# Designing a nanobody against a Microbacterium NIPSNAP family protein

The target is a NIPSNAP family protein from Microbacterium.

Target sequence: MITIHLRYRIDVAAIDSFVEYAERWMKIIPRFGGTHHGYFLPAEGDSDEAFALFSFPSLAEYERYREASLVDPDSVEAYELAQRTRCIVRYERRIQRPLLPRP

Starting nanobody, numbered sequentially along the chain: QVQLVESGGGLVQSGDSLRLSCTASGRTSNIIKVGWYRQAPGKRRELVADILNGTRINYADSVKGRFTISRDNTKDTVYLQMNSLKPEDTAVYYCNAFREDDWMFYWGKGTQVTVSS

Structure prediction before any mutation:
């Protein structure tokens, strides 16, 4: 199990577009065998900082998802939304092992 | 930035052939997907054909056996040979590229293909 941690710097003026981008990915990731743990939007602190976490069973499955997303219609539309609206200024991506609380 | 310019569209009759070309310019390093999408009026844009990682070719079921995608790496050019055209192939055809370095899709302005019965 691996968890992908995304740290976004967003354009605050385009936050509604970022929310739509986030909602799309929360639906798309499970179709590829991932588990989405949610997006975390600004509340206090930096007004342009957001985070997302999602997991895949392995690096190999994550890489297969990345490749398949390049031809998946919903994924392509989500990528295009971020490009068109410029809601994401930049991002950092890390891959870590999850240590999550038990249900 | 990557710029994509399509050519070769036009008006043809059912059963005819056309060859589309798309030339890439600008920052063309690490383009790992090139291909063609189409959009008919009132319909969602759909994949027609692509080449992934230079070797893996995919076609939409509706064009399989009739269309052939190819590329000339020396000219940064992608072709779509469209044979046995049908009225349902009528659409704007868009060249598309995906650049790994910035994780971005690039689109041409499109070329109209019209197939009359």
């Amino acid at each position: 199990m691996i968890t992908i941690h995304l740290r976004y710097r967003i354009d605050v003026a385009a936050i509604d577009s970022f929310v739509e981008y986030a909602e799309r990915w929360m639906k798309i990731i499970p179709r590829f065998g991932g588990t989405h743990h949610g997006y975390f939007l600004p509340a206090e602190g930096d007004s342009d900082e957001a985070f997302a976490l999602f997991s895949f069973p392995s690096l190999a499955e994550y890489e297969r998802y990345r490749e398949a997303s390049l031809v998946d219609p919903d994924s392509v539309e989500a990528y295009e939304l971020a490009q068109r609206t410029r809601c994401i200024v930049r991002y950092e991506r890390r891959i870590q092992r999850p240590l999550l609380p038990r249900p | 930035q990557v710029q994509l310019v399509e050519s070769g569209g036009g008006l043809v009759q059912s059963g005819d052939s056309l060859r589309l070309s798309c030339t890439a310019s600008g920052r063309t390093s690490n383009i790992i997907k090139v291909g063609w999408y189409r959009q008919a009026p009132g319909k969602r844009r759909e994949l027609v054909a692509d080449i992934l990682n230079g070797t893996r070719i995919n076609y939409a079921d509706s064009v399989k056996g009739r269309f052939t995608i190819s590329r000339d790496n020396t000219k940064d050019t992608v072709y779509l040979q469209m044979n046995s055209l049908k009225p349902e192939d009528t659409a704007v055809y868009y060249c598309n590229a995906f650049r790994e370095d910035d994780w971005m899709f690039y689109w041409g302005k499109g070329t109209q293909v019209t197939v009359s019965s």

Every structure described here, and every gain, loss or lack of change in binding, is computed rather than measured.

## CDR1 and CDR3 around the target's Leu70

Does K33Y with F105Y weaken or strengthen predicted binding to the target?

Result: It weakens it greatly. In the starting design, our first incumbent, CDR1's Lys33 rests on target Leu70 and Val71. CDR3's Phe105 lies against target Leu70, Val76 and Tyr79, with a backbone hydrogen bond to Gln83. The mutant cannot be placed reliably on the target. A bulky ring at 33 or an added hydroxyl at 105 may fit poorly on this largely nonpolar surface.

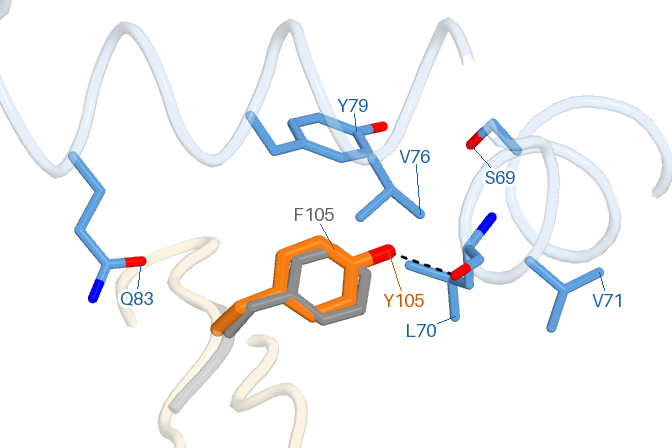
F105Y near target Leu70, Val76, Tyr79 and Gln83, with the old side chain gray, the new one orange and target residues blue. Throughout, dashed lines are the polar contacts of just the one model drawn; some don't hold up in repeat predictions, and the text doesn't count them.

True or false: F105P strengthens predicted binding to the target.

Result: False; predicted binding is essentially unchanged, and the incumbent stays. The binder adopts a different pose, in which Pro105 meets target Leu70 and Tyr79 but lacks the Val76 contact and the hydrogen bond to Gln83. The rearrangement may compensate for the smaller side chain.

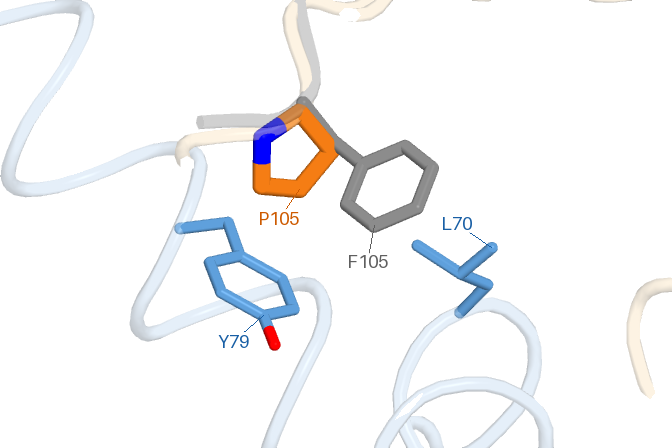
F105P beside target Leu70 and Tyr79, with the old binder laid onto the new pose.

How is modelled binding affected by K33Q with D101E?

Result: Negatively. Binder Lys33, which touches target Leu70 and Val71, becomes shorter and neutral, while CDR3's Asp101, which has no lasting target contact, becomes a longer acid. No dependable pose emerges, so the contacts cannot show which mutation does the harm.

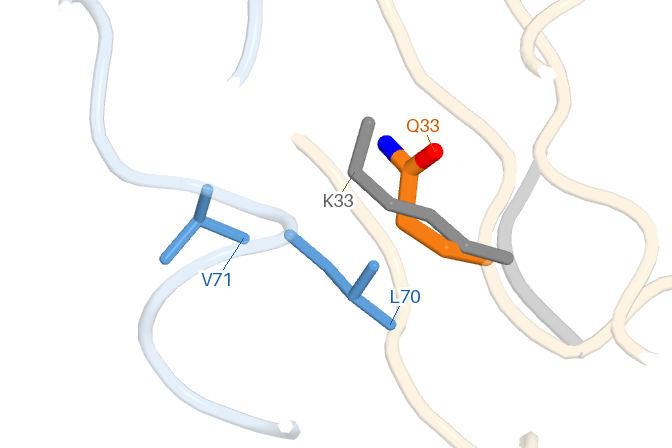
K33Q beside target Leu70 and Val71.

True or false: F98Y is expected to cost the binder some of its binding.

Result: True, predicted binding drops. Phe98 in CDR3 presses against target Leu70, and with tyrosine there the binder's position becomes uncertain. The only addition is a hydroxyl, which suggests that this spot offers too little room or no partner for a polar group.

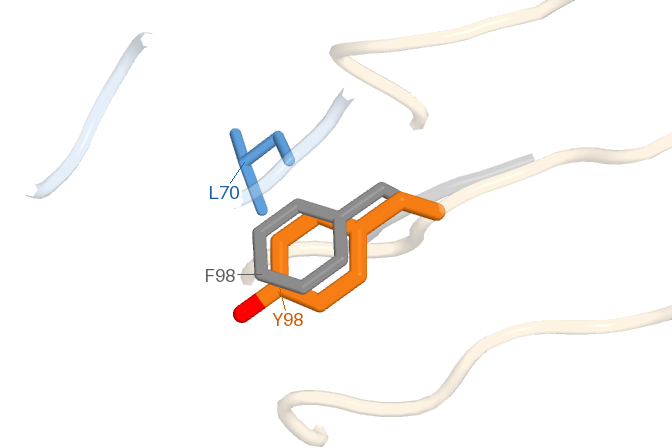
F98Y beside target Leu70.

Would swapping the incumbent for the mutant with F98D and F105L improve predicted binding?

Result: No, it is a setback, and the mutant has no reliable pose. Both CDR3 phenylalanines touch target Leu70 in the incumbent. Aspartate would put a charge beside that hydrophobic side chain, and leucine offers less surface than a ring. Either could account for the loss.

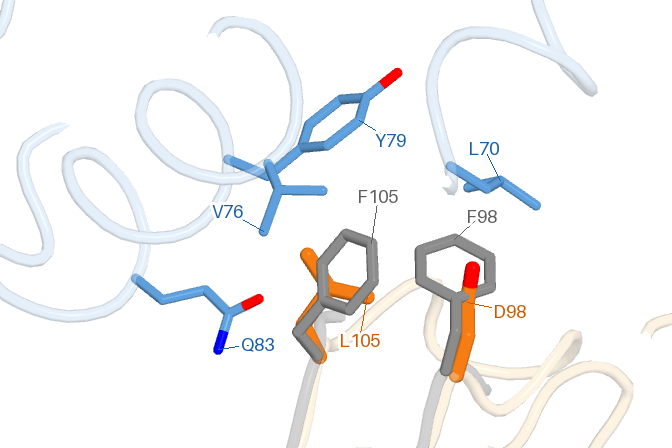
F105L and F98D near target Leu70, Val76, Tyr79 and Gln83, with the mutant laid onto the earlier design's pose.

True or false: the mutant with K33P and F105Y is predicted to bind less tightly than the incumbent.

Result: True, its modelled binding is weaker, and its placement is unclear. Proline removes the long binder side chain that lies on target Leu70 and Val71, and it may distort CDR1. Both mutants carrying Tyr105 fare poorly, which casts suspicion on it, but neither isolates it.

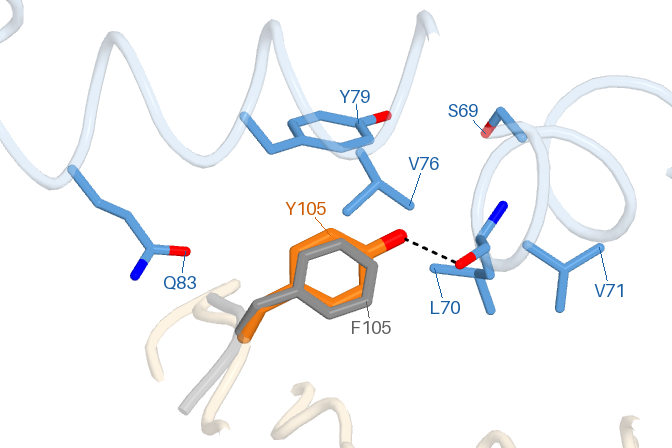
F105Y among target Leu70, Val76, Tyr79 and Gln83.

Does F105V weaken or strengthen predicted binding?

Result: It weakens it sharply, leaving no trustworthy pose. Short, branched valine probably cannot span target Leu70, Val76 and Tyr79 as the binder's phenylalanine does. Size cannot be the whole explanation, since proline is tolerated here, although in a different pose.

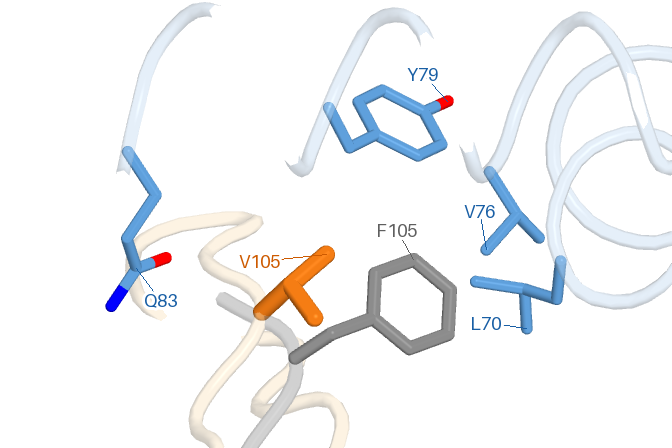
F105V near target Leu70, Val76, Tyr79 and Gln83.

True or false: K33L with M104F strengthens predicted binding.

Result: True, predicted binding improves, and this mutant becomes the incumbent. Binder Leu33 keeps lysine's contacts with target Leu70 and Val71, and CDR3's Phe104 keeps methionine's contact with target Gln83. The gain comes even though binder Trp103 loses its hydrogen bond to target Tyr79. Uncharged leucine may suit the nonpolar patch better, or the rigid ring may sit better on Gln83; their effects cannot be separated.

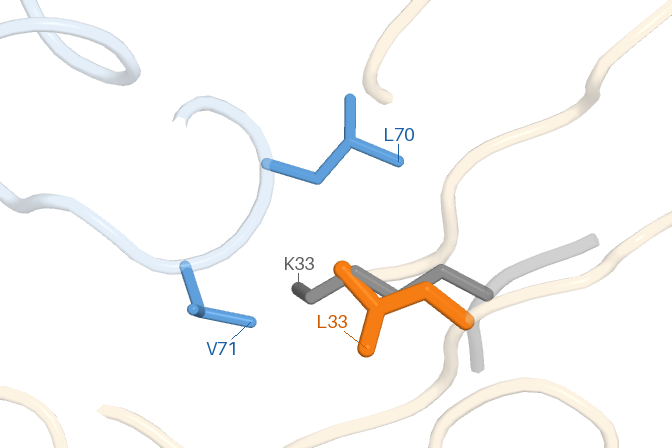
K33L beside target Leu70 and Val71.

## CDR2 and its neighbours, from the target's Glu67 to Val71

How is computed binding affected by N53R?

Result: Positively, and the mutation is carried forward. Asn53 in CDR2 hydrogen-bonds to target Glu67 in the starting design but only grazes it in the incumbent. Arg53 forms a salt bridge with that glutamate. Its longer reach and complementary charge are the likely source of the gain.

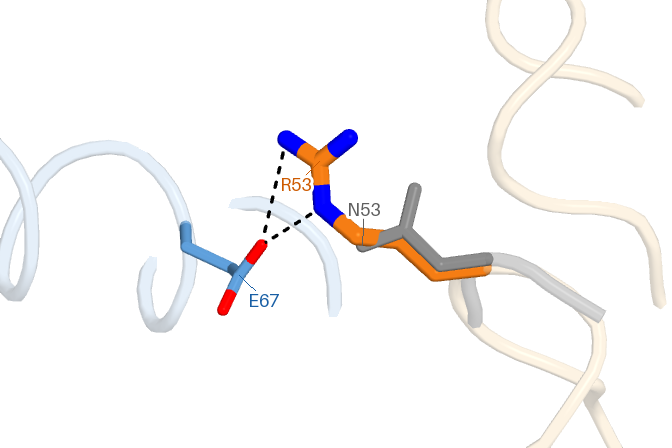
N53R beside target Glu67.

True or false: L52F with F98Y is expected to cost the binder some of its binding.

Result: True, and the predicted loss is large. In the incumbent, CDR2's Leu52 lies against target Glu67, and binder Phe98 against target Leu70. Both side chains grow, and the mutant finds no convincing pose. F98Y is already unfavorable alone, while the larger residue at 52 may add crowding.

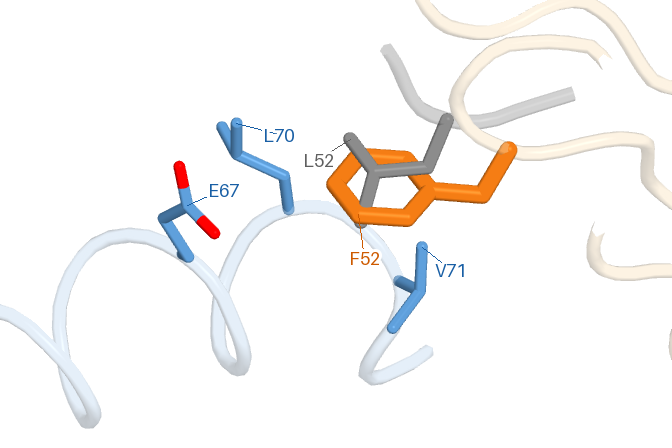
L52F near target Glu67, Leu70 and Val71.

Would swapping the incumbent for the mutant with I32V and R56S improve predicted binding?

Result: No, it is a lateral change, so the incumbent stays. At this stage CDR1's Ile32 only brushes target Leu70, and CDR2's Arg56, originally salt-bridged to target Glu67, hardly reaches it. Neither shorter replacement holds a contact. Such marginal contacts appear dispensable, perhaps in part because binder Arg53 now pairs with the glutamate.

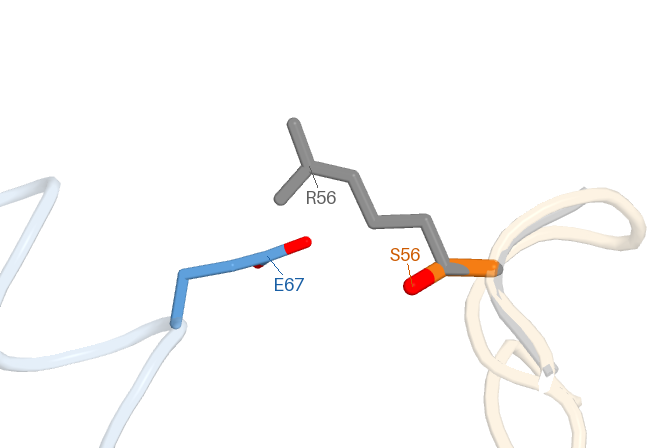
R56S beside target Glu67.

True or false: the mutant with L33Q and E100K is predicted to bind less tightly than the incumbent.

Result: False; it is predicted to bind more tightly and becomes the incumbent. Binder Gln33 keeps the contact with target Leu70 but gives up Val71, and CDR3's position 100 has no stable target contact before or after.

Other changes lie mostly in the binder's framework. Its Tyr37 now meets target Val76, its Leu47 meets target Pro73, and its Arg45 takes over from Arg44 in a salt bridge with target Glu77. Binder Leu52 also leaves target Glu67. The binder seems to settle differently, and replacing glutamate with lysine may suit this acidic site, but neither mutation can be credited alone.

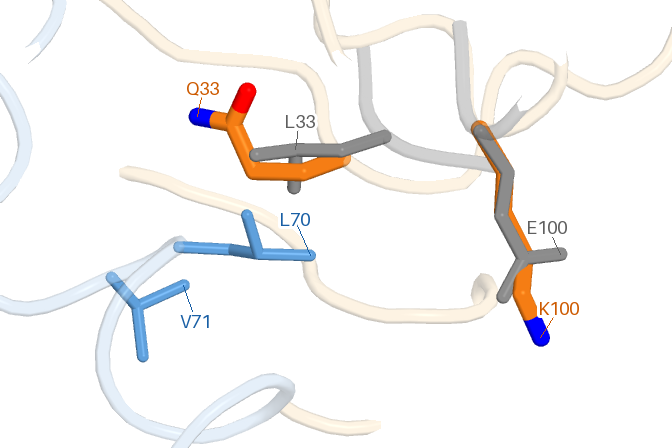
L33Q and E100K, with target Leu70 and Val71.

Does D50E with F104L weaken or strengthen predicted binding?

Result: It weakens it severely. The incumbent's Asp50, in CDR2, sits against target Val71, and its Phe104 against target Gln83. The mutant has no well-defined pose. Glutamate keeps the charge but may be too long for the space, while leucine gives up the ring's flat surface.

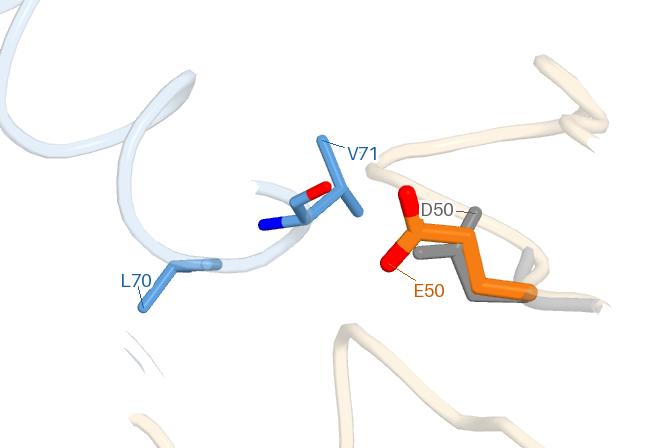
D50E near target Leu70 and Val71, with the mutant laid onto the earlier design's pose.

True or false: L52I with R53T strengthens predicted binding.

Result: False; predicted binding gets far weaker, with no reliable placement. In the incumbent, Leu52 now covers target Leu70 and Val71, while Arg53 lies along target Glu67 and forms the salt bridge. Short, neutral threonine cannot supply that bridge. Isoleucine remains hydrophobic, but it branches nearer the backbone and may fit less well.

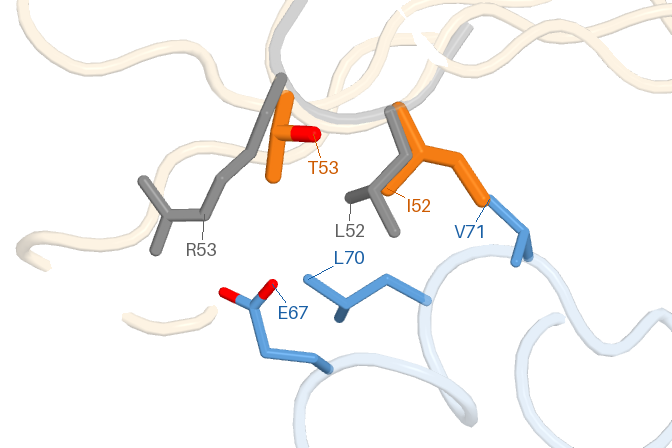
L52I and R53T near target Glu67, Leu70 and Val71, with the mutant laid onto the earlier design's pose.

## Across the target's helices, from Arg66 to Gln83

How is modelled binding affected by Q33R with F104M?

Result: Very negatively. Binder Arg33 keeps glutamine's contact with target Leu70, hydrogen-bonds to its backbone and reaches Val71, while binder Met104 still touches target Gln83. The binder's Arg44 and Trp103 regain their bonds to target Glu77 and Tyr79. However, its Ile32, Tyr37 and Arg45 lose their respective contacts with target Leu70, Val76 and Glu77. Those losses, or the missing ring at 104, may outweigh the gains. New hydrogen bonds do not guarantee a better design.

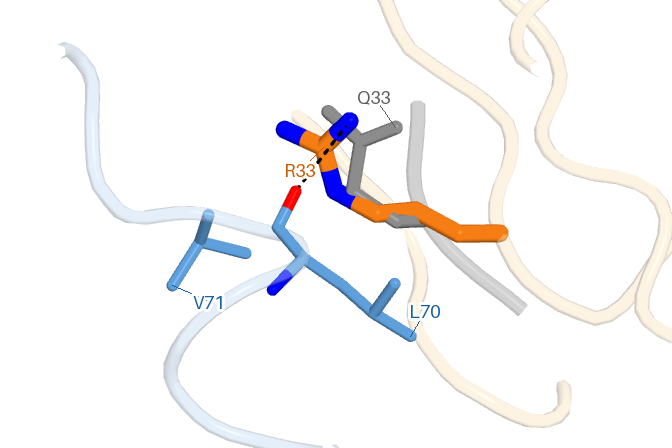
Q33R beside target Leu70 and Val71.

True or false: R53G with F104K is expected to cost the binder some of its binding.

Result: True, much of the predicted binding is lost, and the pose is unresolved. Glycine removes the binder side chain that pairs with target Glu67 and may loosen CDR2. Lysine replaces the ring on target Gln83 with a flexible, charged chain. Both could contribute.

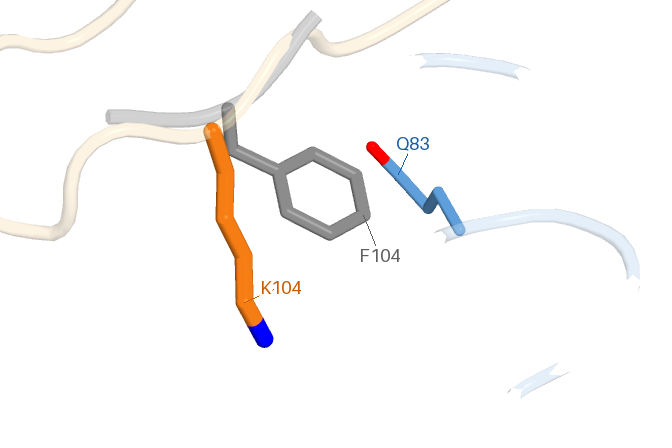
F104K beside target Gln83.

Would swapping the incumbent for the F98L mutant improve predicted binding?

Result: No, it is a step back. Binder Leu98 only skims target Leu70, where phenylalanine sits firmly, and the pose shifts. Binder Tyr37 gains a hydrogen bond to the backbone of target Leu70, and binder Arg44 meets target Pro73 and forms a salt bridge with Asp74. Meanwhile the binder's Ile32, Arg45 and Leu47 lose their respective contacts with target Leu70, Glu77 and Pro73. Hydrophobicity alone seems insufficient at 98; the ring's reach and shape probably matter.

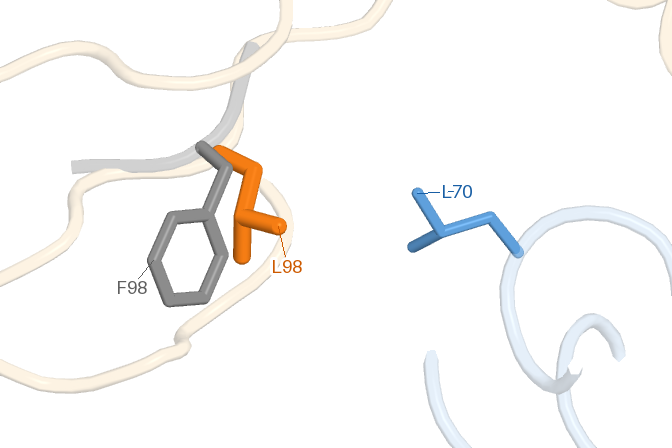
F98L beside target Leu70, with the old binder laid onto the new pose.

True or false: the D50Q mutant is predicted to bind less tightly than the incumbent.

Result: True, its computed binding is far weaker, and it cannot be positioned with confidence. Binder Asp50 touches target Val71, a nonpolar contact that does not by itself explain such sensitivity. Both glutamine and the glutamate tried earlier are longer than aspartate, so a tight space is one plausible reason.

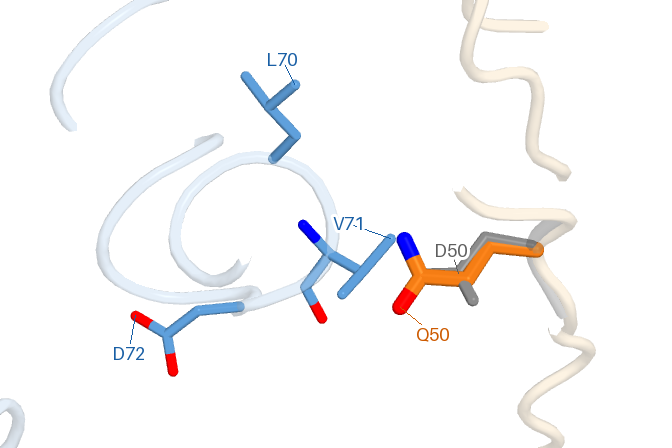
D50Q near target Leu70, Val71 and Asp72, with the mutant laid onto the earlier design's pose.

Does R53K with W103Q weaken or strengthen predicted binding?

Result: It weakens it greatly, and no clear pose remains. The incumbent's Trp103, in CDR3, spreads across target Arg66 and Leu70, a surface that glutamine is unlikely to cover. Lysine at binder position 53 keeps the positive charge but may pair with target Glu67 less well than arginine. The share of each mutation is unknown.

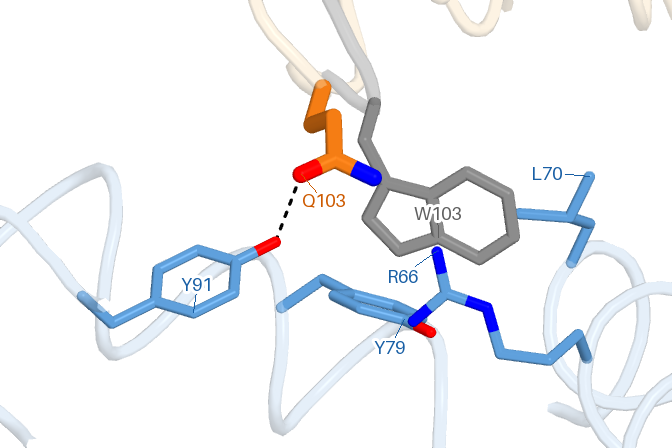
W103Q near target Arg66, Leu70, Tyr79 and Tyr91.

## The whole interface

The best design is the incumbent established by L33Q with E100K. Relative to the start it carries K33Q, N53R, E100K and M104F. Its predicted binding is far better, and its interface is modelled with confidence.

Final sequence: QVQLVESGGGLVQSGDSLRLSCTASGRTSNIIQVGWYRQAPGKRRELVADILRGTRINYADSVKGRFTISRDNTKDTVYLQMNSLKPEDTAVYYCNAFRKDDWFFYWGKGTQVTVSS

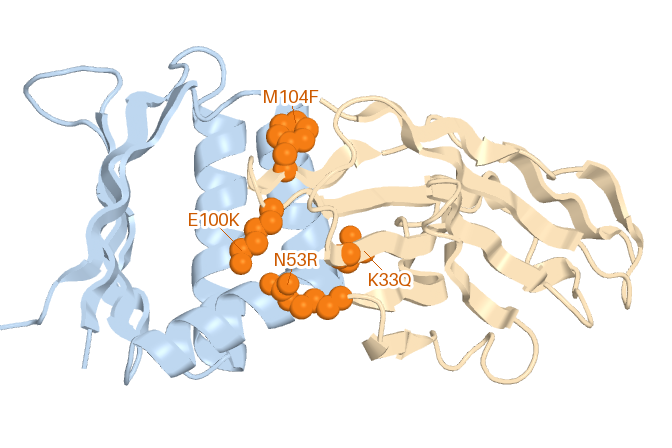
The final complex, with the target pale blue, the binder pale orange and the side chains that differ from the start as orange spheres.

The predictions favor a binder that surrounds target Leu70 and covers the neighbouring helical surface with CDR3 rings. Binder Phe98 and Trp103 both meet that leucine, Phe105 extends from it to target Val76 and Tyr79, and Phe104 rests on target Gln83. Single mutations support phenylalanine at 98 and, with proline a tolerated exception, at 105. The evidence for 103 and 104 comes only from paired mutations.

In CDR2, the predictions favor arginine at 53 opposite target Glu67, a short aspartate at 50, and probably leucine at 52. Binder Arg56 appears dispensable once Arg53 is present. Position 33 depends on context: uncharged leucine and glutamine each appear in an improved mutant, but glutamine also appears in a poorer one. The framework completes the modelled interface, with Tyr37 and Trp107 on target Val76, Leu47 on target Pro73, and Arg45 paired with target Glu77 and Glu80. Binder Arg44 lies close to the like-charged target Arg24, a possible liability that no mutant tests.

The predictions argue against tyrosine or leucine at binder position 98, valine at 105 and a longer side chain at 50. They also disfavor every mutant that gives up Arg53, Trp103 or Phe104, so those side chains are best kept.